Student: The target is a fimbrial-type adhesion domain-containing protein from Enterobacteriaceae.

Target sequence: MNKSIIGLVVSTLFMVANVHAEDTSAVVSIAGSVTGSADITASCTVNVSKTMINLSTDVTNLREQGTAELPSETIQLTMSGDQGCEDLILAGRIAYKFTGVADEATGEVLANTDTSEEAAQGVGVGLYDFSGNAVDLDDNTYNATVAAAILGFNLVKLTGQTPTQGNVKSALTIEVERL

Starting minibinder: QYTIDLDDAEDAPERLLDALLADDSDDERPVRLRNRRTGFAIDFYVKPRADAERARKFLIAVLEAQ

Here is the predicted structure of the unmutated complex.
Amino acid sequence: MNKSIIGLVVSTLFMVANVHAEDTSAVVSIAGSVTGSADITASCTVNVSKTMINLSTDVTNLREQGTAELPSETIQLTMSGDQGCEDLILAGRIAYKFTGVADEATGEVLANTDTSEEAAQGVGVGLYDFSGNAVDLDDNTYNATVAAAILGFNLVKLTGQTPTQGNVKSALTIEVERL
Amino acid sequence: QYTIDLDDAEDAPERLLDALLADDSDDERPVRLRNRRTGFAIDFYVKPRADAERARKFLIAVLEAQ
């Protein structure tokens, strides 16, 4: 029934209650059986077709963030690894996670992190899925499949701001997310 | 609407480009890319002449990902 630590349970209650009579501690004895699979040992790697993207547009052509549009630049993503990774991909348990410095207007797109006097204002970098739908950094996971994915990029106008011409710098991190 | 079958798409990027450049409408056109073998499909809109080169480039990227 109990382990050889019954005396320690009594001592523990005494030490926990040293401040107030209202504080109580409890020992819960748990018994059960575990049946099931071992944890799947898996190693997944995100592969990207490009590590640098150059974007350029006229300030008058900027569309507001969150608008579905045809991306001007794309990268190809693949998820690969050992058999465990492939099993998880097929089970729908592996995703891409997109992270970066988010814009100050809504947090949905990548911020311009250029701090120089030449920095564009009111401009960010939007991400787009295969359908041209805006990727939201607040809801930033996309299931991986055995097929390659395409991630698109555009310069965008930030909501409620007036864009100016200038330089844009940004960075995106693409991670493996287990679901 | 322009429909591109990705599973049988020889010369499709250039044909899409030519079609969009020839379309003098100011209105957006729906475009569908589909792979009937896999069930993949994507829909988007283009302004014909304005987006023609971008649409060609995007279709190439989608085809390479298939």
């Amino acid at each position: 029934m109990n382990k050889s630590i019954i005396g320690l349970v009594v001592s523990t209650l005494f030490m926990v209650a040293n401040v107030h009579a209202e504080d109580t501690s409890a020992v819960v004895s748990i018994a059960g059986s575990v049946t099931g699979s071992a944890d799947i040992t898996a190693s997944c790697t995100v592969n990207v077709s490009k590590t640098m993207i150059n974007l350029s547009t006229d300030v008058t052509n900027l569309r507001e963030q969150g608008t579905a549009e045809l991306p001007s630049e794309t990268i190809q993503l693949t998820m690969s690894g050992d058999q465990g990774c492939e099993d998880l991909i097929l089970a729908g348990r592996i995703a891409y996670k997109f992270t970066g410095v988010a814009d100050e207007a809504t947090g949905e797109v990548l911020a311009n992190t250029d701090t120089s006097e030449e920095a564009a204002q009111g401009v960010g970098v939007g991400l787009y899925d295969f359908s041209g739908n805006a990727v939201d950094l607040d809801d930033n996971t996309y299931n991986a499949t055995v097929a390659a994915a395409i991630l698109g990029f555009n310069l965008v106008k930030l909501t409620g701001q007036t864009p100016t011409q200038g330089n844009v710098k940004s960075a995106l991190t693409i991670e493996v997310e287990r679901l | 609407q322009y429909t591109i079958d990705l599973d049988d798409a020889e010369d499709a990027p250039e044909r899409l480009l030519d079609a969009l450049l020839a379309d003098d409408s100011d209105d957006e056109r729906p475009v569908r890319l589909r792979n009937r073998r896999t069930g993949f499909a994507i829909d988007f809109y283009v302004k014909p002449r304005a987006d023609a080169e971008r649409a060609r480039k995007f279709l190439i990227a989608v085809l390479e990902a298939q």

All structures and outcomes here are computed predictions, with no experiment behind them.

What does I42W+Y45V do to the binder?

Tutor: The design ranks better and becomes the parent sequence. Both positions lie on the binder's third strand. Ile42 touches only target Ser131, whereas Trp42 spreads over Pro71, Tyr128 through Gly132, and Ile150. Val45 grazes target Arg63 and Ala68 through Leu70, where Tyr45 has no steady contact. The broader packing may outweigh some contacts lost by binder Arg54 and Val62, but neither substitution is isolated.

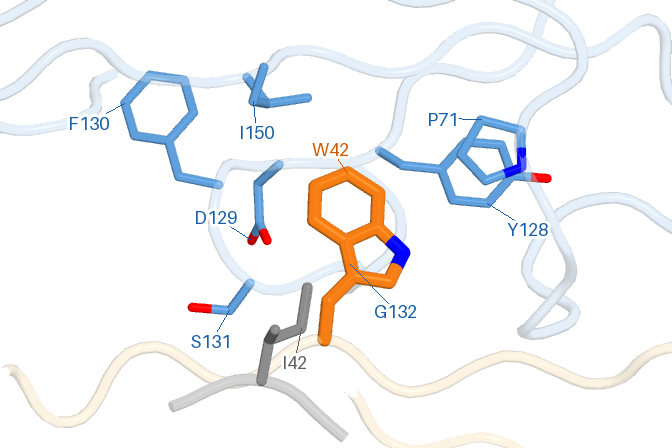
I42W near target Pro71, Tyr128 through Gly132, and Ile150, with the old side chain gray, the new one orange and target residues blue. Each close-up shows one of several predicted models, with close polar atoms joined by dashes; the text goes by what most predictions agree on, which may be fewer bonds.

Student: What about F40Y, on the same strand?

Tutor: It scores below the parent sequence. Binder Phe40 brushes target Phe130, and Tyr40 loses even that. Perhaps the added hydroxyl suits this nonpolar contact poorly.

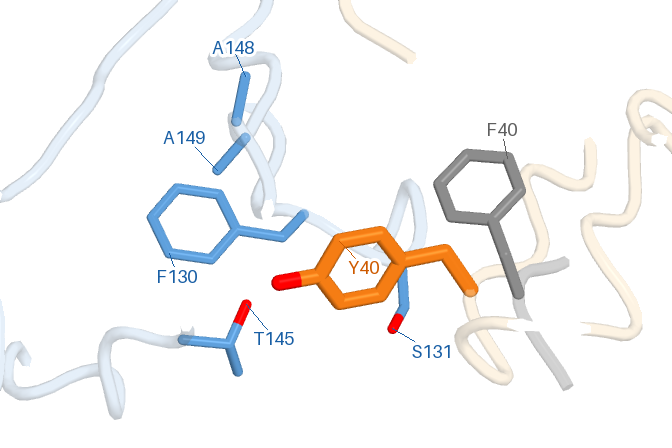
F40Y near target Phe130, Ser131 and Ala148.

Student: And R54W+F58K, in the binder's second helix?

Tutor: The modelled interface deteriorates sharply, leaving no reliable docking. In the parent sequence, Arg54 hydrogen-bonds to target Ser72 and the Leu70 backbone, while Phe58 rests against Leu70, Pro71 and Thr74. Tryptophan is unlikely to reproduce those bonds, and lysine brings charge to a largely nonpolar patch. Either could be responsible.

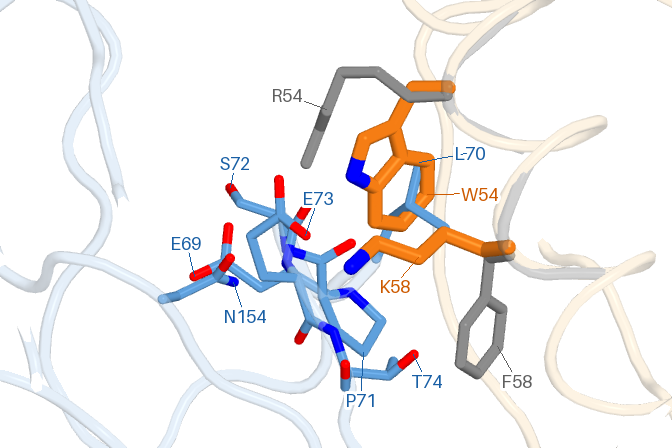
R54W+F58K laid onto the parent sequence's pose, near target Leu70 through Thr74.

Student: How does F40I+R54F fare?

Tutor: It ranks far worse, and its placement is uncertain. The binder gives up the ring that brushes target Phe130, and phenylalanine cannot make Arg54's side-chain hydrogen bonds. Both designs with an aromatic at 54 suffer, suggesting a need for polarity there, though each carries another substitution.

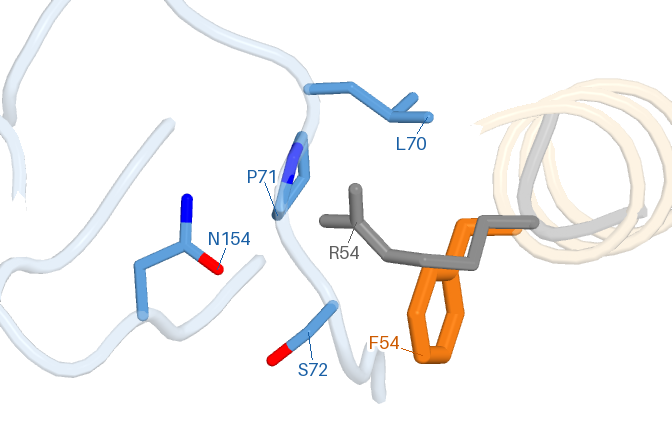
R54F near target Leu70, Pro71 and Ser72.

Student: What happens with V46F?

Tutor: It is predicted to impair binding severely, with no dependable pose. Val46, on the binder's third strand, only skims target Leu70. A bulky ring may crowd that contact or disturb the binder's fold.

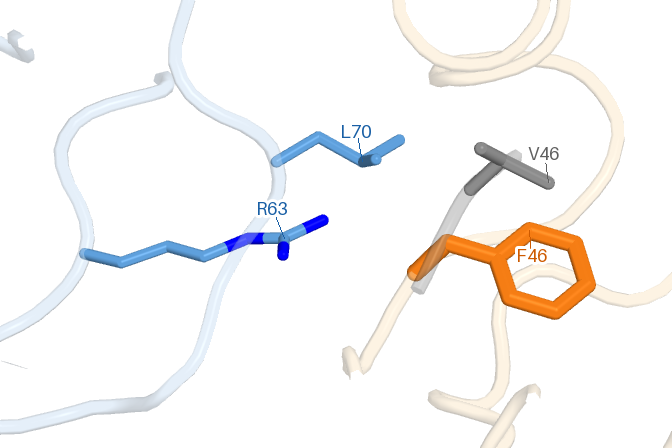
V46F near target Arg63 and Leu70.

Student: And E28A+F58I?

Tutor: This scores far below the parent sequence and cannot be placed confidently. Alanine removes the salt bridge from binder loop residue Glu28 to target Arg63. Isoleucine keeps position 58 hydrophobic, but may not cover target Leu70 and Pro71 as a flat ring does. The two effects cannot be separated.

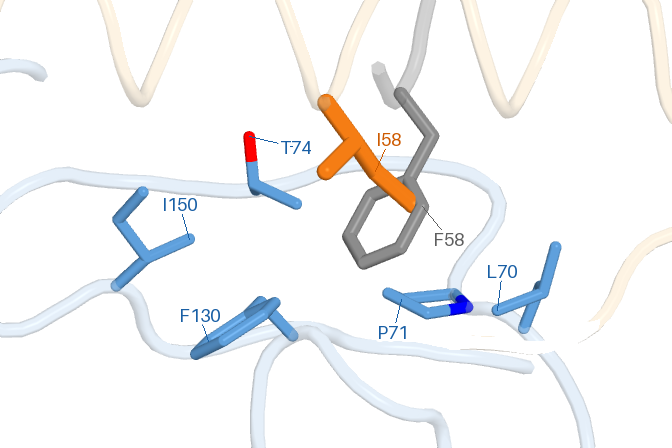
F58I near target Leu70, Pro71 and Thr74.

Student: What comes of D26P+W42Y?

Tutor: The modelled interface improves, making this the parent sequence. Binder loop position 26 has no steady target contact before or after, although proline could stiffen the loop. Tyr42 covers less than tryptophan, just target Phe130, Ser131 and Gly132, but binder Asp43 gains a backbone-to-backbone hydrogen bond with Ser131. The smaller ring may let the strand settle more snugly, though either substitution could contribute.

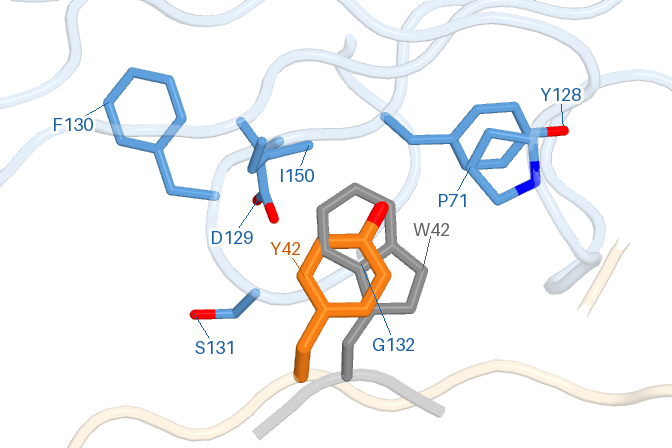
W42Y near target Pro71, Tyr128 through Gly132, and Ile150.

Student: How about E28R+V45Y?

Tutor: It ranks about level, so the parent sequence stays. Binder Arg28 trades the salt bridge with target Arg63 for one with Glu69 and hydrogen-bonds to the Ala68 backbone, but packs against the like-charged Arg63. Tyr45 keeps the backbone hydrogen bond that Val45 now makes with target Leu70 and leans on Ala68, while binder Val46 gains packing on Leu70. These added contacts bring no net benefit.

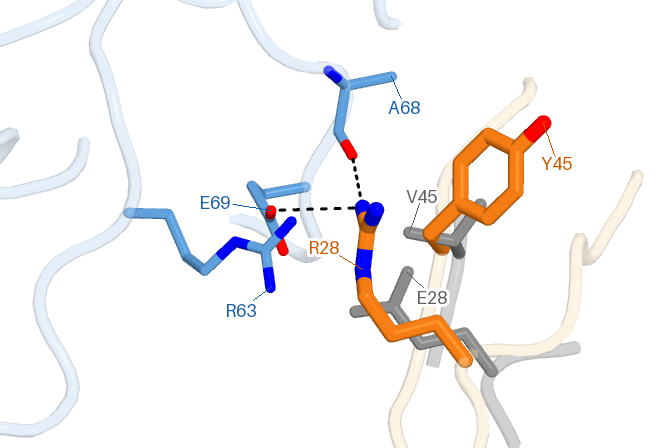
E28R+V45Y near target Arg63, Ala68 and Glu69.

Student: What does A41Y+Y42T do?

Tutor: The design ranks far worse. On the binder's third strand, Ala41 lightly touches target Phe130 and Ser131, while Tyr41 finds no steady partner. Thr42 hydrogen-bonds to both and still packs on Phe130, but loses Gly132, and binder Asp43 loses its backbone bond to Ser131. The new bonds, and extra packing elsewhere, apparently cannot replace the old arrangement.

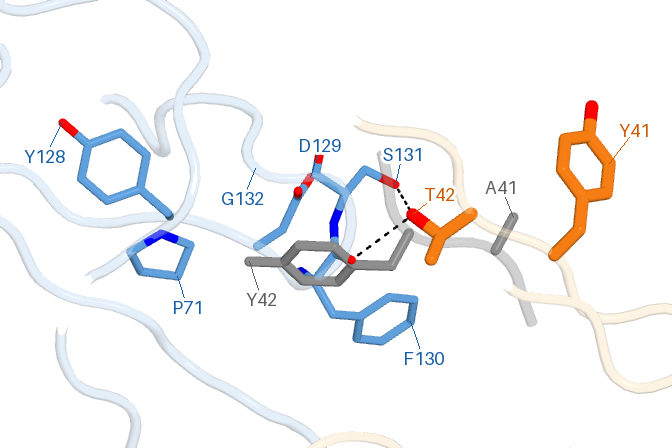
A41Y+Y42T near target Phe130, Ser131 and Gly132.

Student: And E28Q+A55Q?

Tutor: A large deterioration follows, with no trustworthy model of the complex. Glutamine at binder position 28 cannot form the salt bridge to target Arg63. Ala55, in the binder's second helix, just reaches target Leu70, and a longer polar side chain may not fit there. Either could matter.

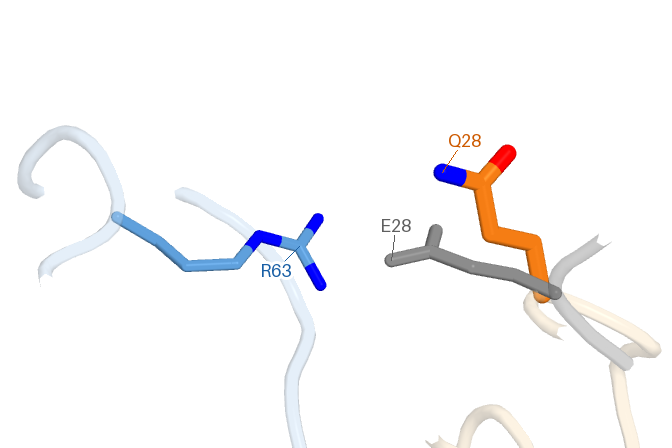
E28Q laid onto the parent sequence's pose, near target Arg63.

Student: What about E28R alone?

Tutor: It is predicted to improve binding and is carried forward. Binder Arg28 again packs on target Arg63 and pairs with Glu69, and binder Val46 gains packing on Leu70. This seems to outweigh the like charges near Arg63 and between binder Asp51 and Glu69. So Glu28's salt bridge is dispensable, and V45Y probably cancelled this gain earlier.

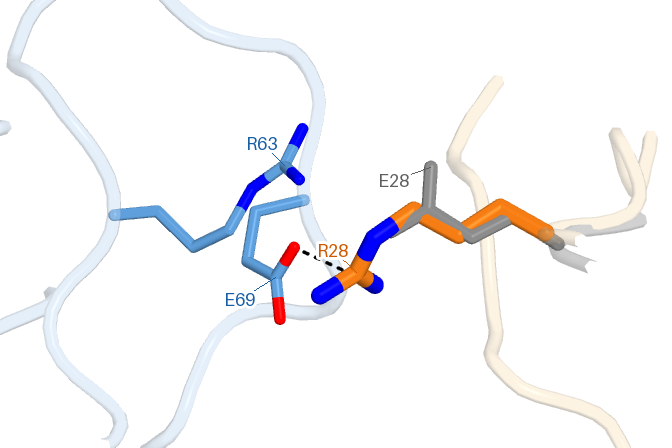
E28R near target Arg63 and Glu69.

Student: How does F40Y+A55S turn out?

Tutor: It scores far below the parent sequence, without a reliable pose. Each substitution adds a hydroxyl at a light nonpolar contact, binder position 40 with target Phe130 and 55 with Leu70. F40Y alone was already unfavorable, and serine may compound that by weakening the helix.

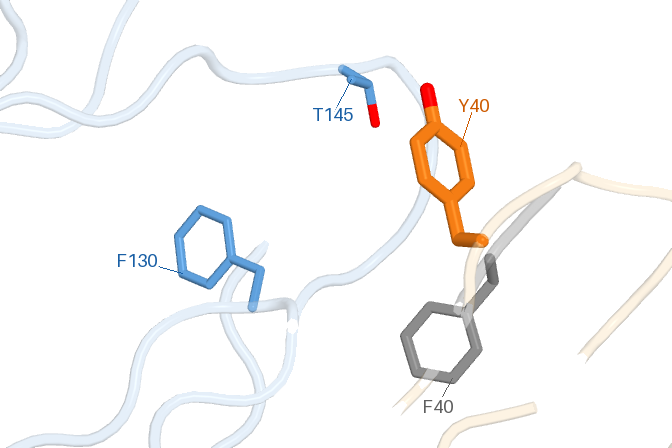
F40Y laid onto the parent sequence's pose, near target Phe130 and Thr145.

Student: And L6I+R28Y?

Tutor: This design ranks better and takes over as the parent sequence. Binder loop position 6 has no steady target contact either way. Tyr28 loses the salt bridge to target Glu69 but still packs on Arg63, now without repulsion, and binder Asp51 no longer sits close to Glu69. Relief of those like charges is a plausible reason, though L6I could help indirectly.

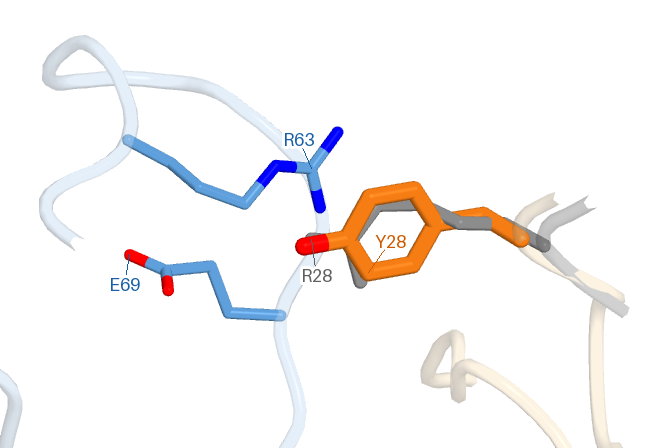
R28Y near target Arg63 and Glu69.

Student: What is the effect of A55L+F58I?

Tutor: The modelled interface deteriorates badly, and the docking becomes uncertain. Leucine adds bulk where binder Ala55 skims target Leu70, and isoleucine removes the ring lying on Leu70, Pro71 and Thr74. Both are hydrophobic, so shape may matter as much as greasiness in this helix.

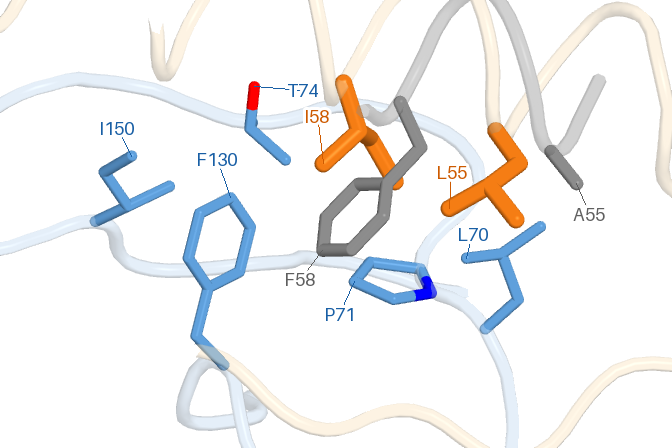
A55L+F58I near target Leu70, Pro71 and Thr74.

Student: And Y42W+D51M?

Tutor: It ranks far worse. Binder Trp42 regains its broad footprint from target Pro71 to Ile150, and Met51 packs on Leu70 as Asp51 does. Binder Arg54 gains a hydrogen bond to Ser72, while Val45 loses packing on Ala68. These contacts do not explain so large a drop. Asp51 might stabilize the binder's second helix, but neither substitution is isolated.

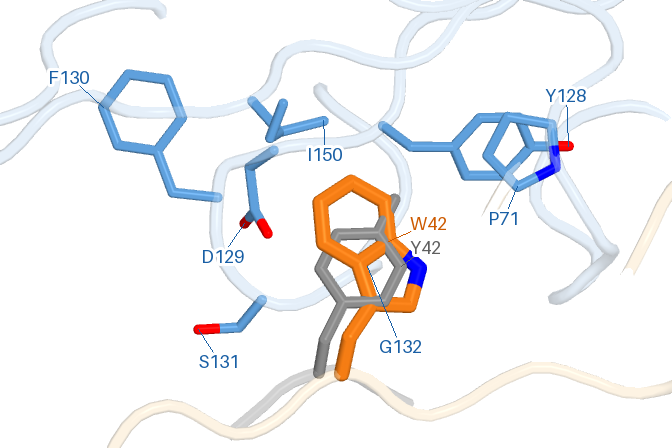
Y42W near target Pro71, Tyr128 through Gly132, and Ile150.

Student: Which design is best overall?

Tutor: The one combining L6I, D26P, E28Y, I42Y and Y45V relative to the start. It ranks far better than the starting design, with a confidently predicted interface.

Its sequence: QYTIDIDDAEDAPERLLDALLADDSPDYRPVRLRNRRTGFAYDFVVKPRADAERARKFLIAVLEAQ

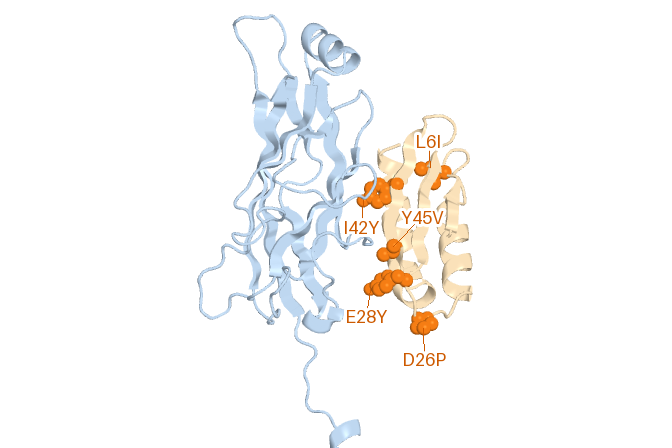
The whole final complex, with the target pale blue, the binder pale orange and side chains that differ from the start as orange spheres.

Student: What does this target want from a binder?

Tutor: The predictions favor a binder that surrounds target Leu70, here with Phe44, Asp51, Arg54 and Phe58. Position 58 seems to need a flat ring that also covers Pro71 and Thr74, and 54 a donor for the Leu70 backbone, though neither was changed alone. Binder Lys57 pairs with target Glu73, and Ala65 rests on Gln76 and Ile150.

Along the third strand, they favor backbone hydrogen bonds from binder Asp43 to target Ser131 and from Val45 to Leu70, with valine at 45 and an aromatic at 42 against Phe130 through Gly132. The best design has tyrosine there, and another at 28 against target Arg63.

They argue against bulk at binder position 46, a hydroxyl at 40 and, more tentatively, any replacement of Ala55. Extra contacts alone are no guarantee of a better predicted interface.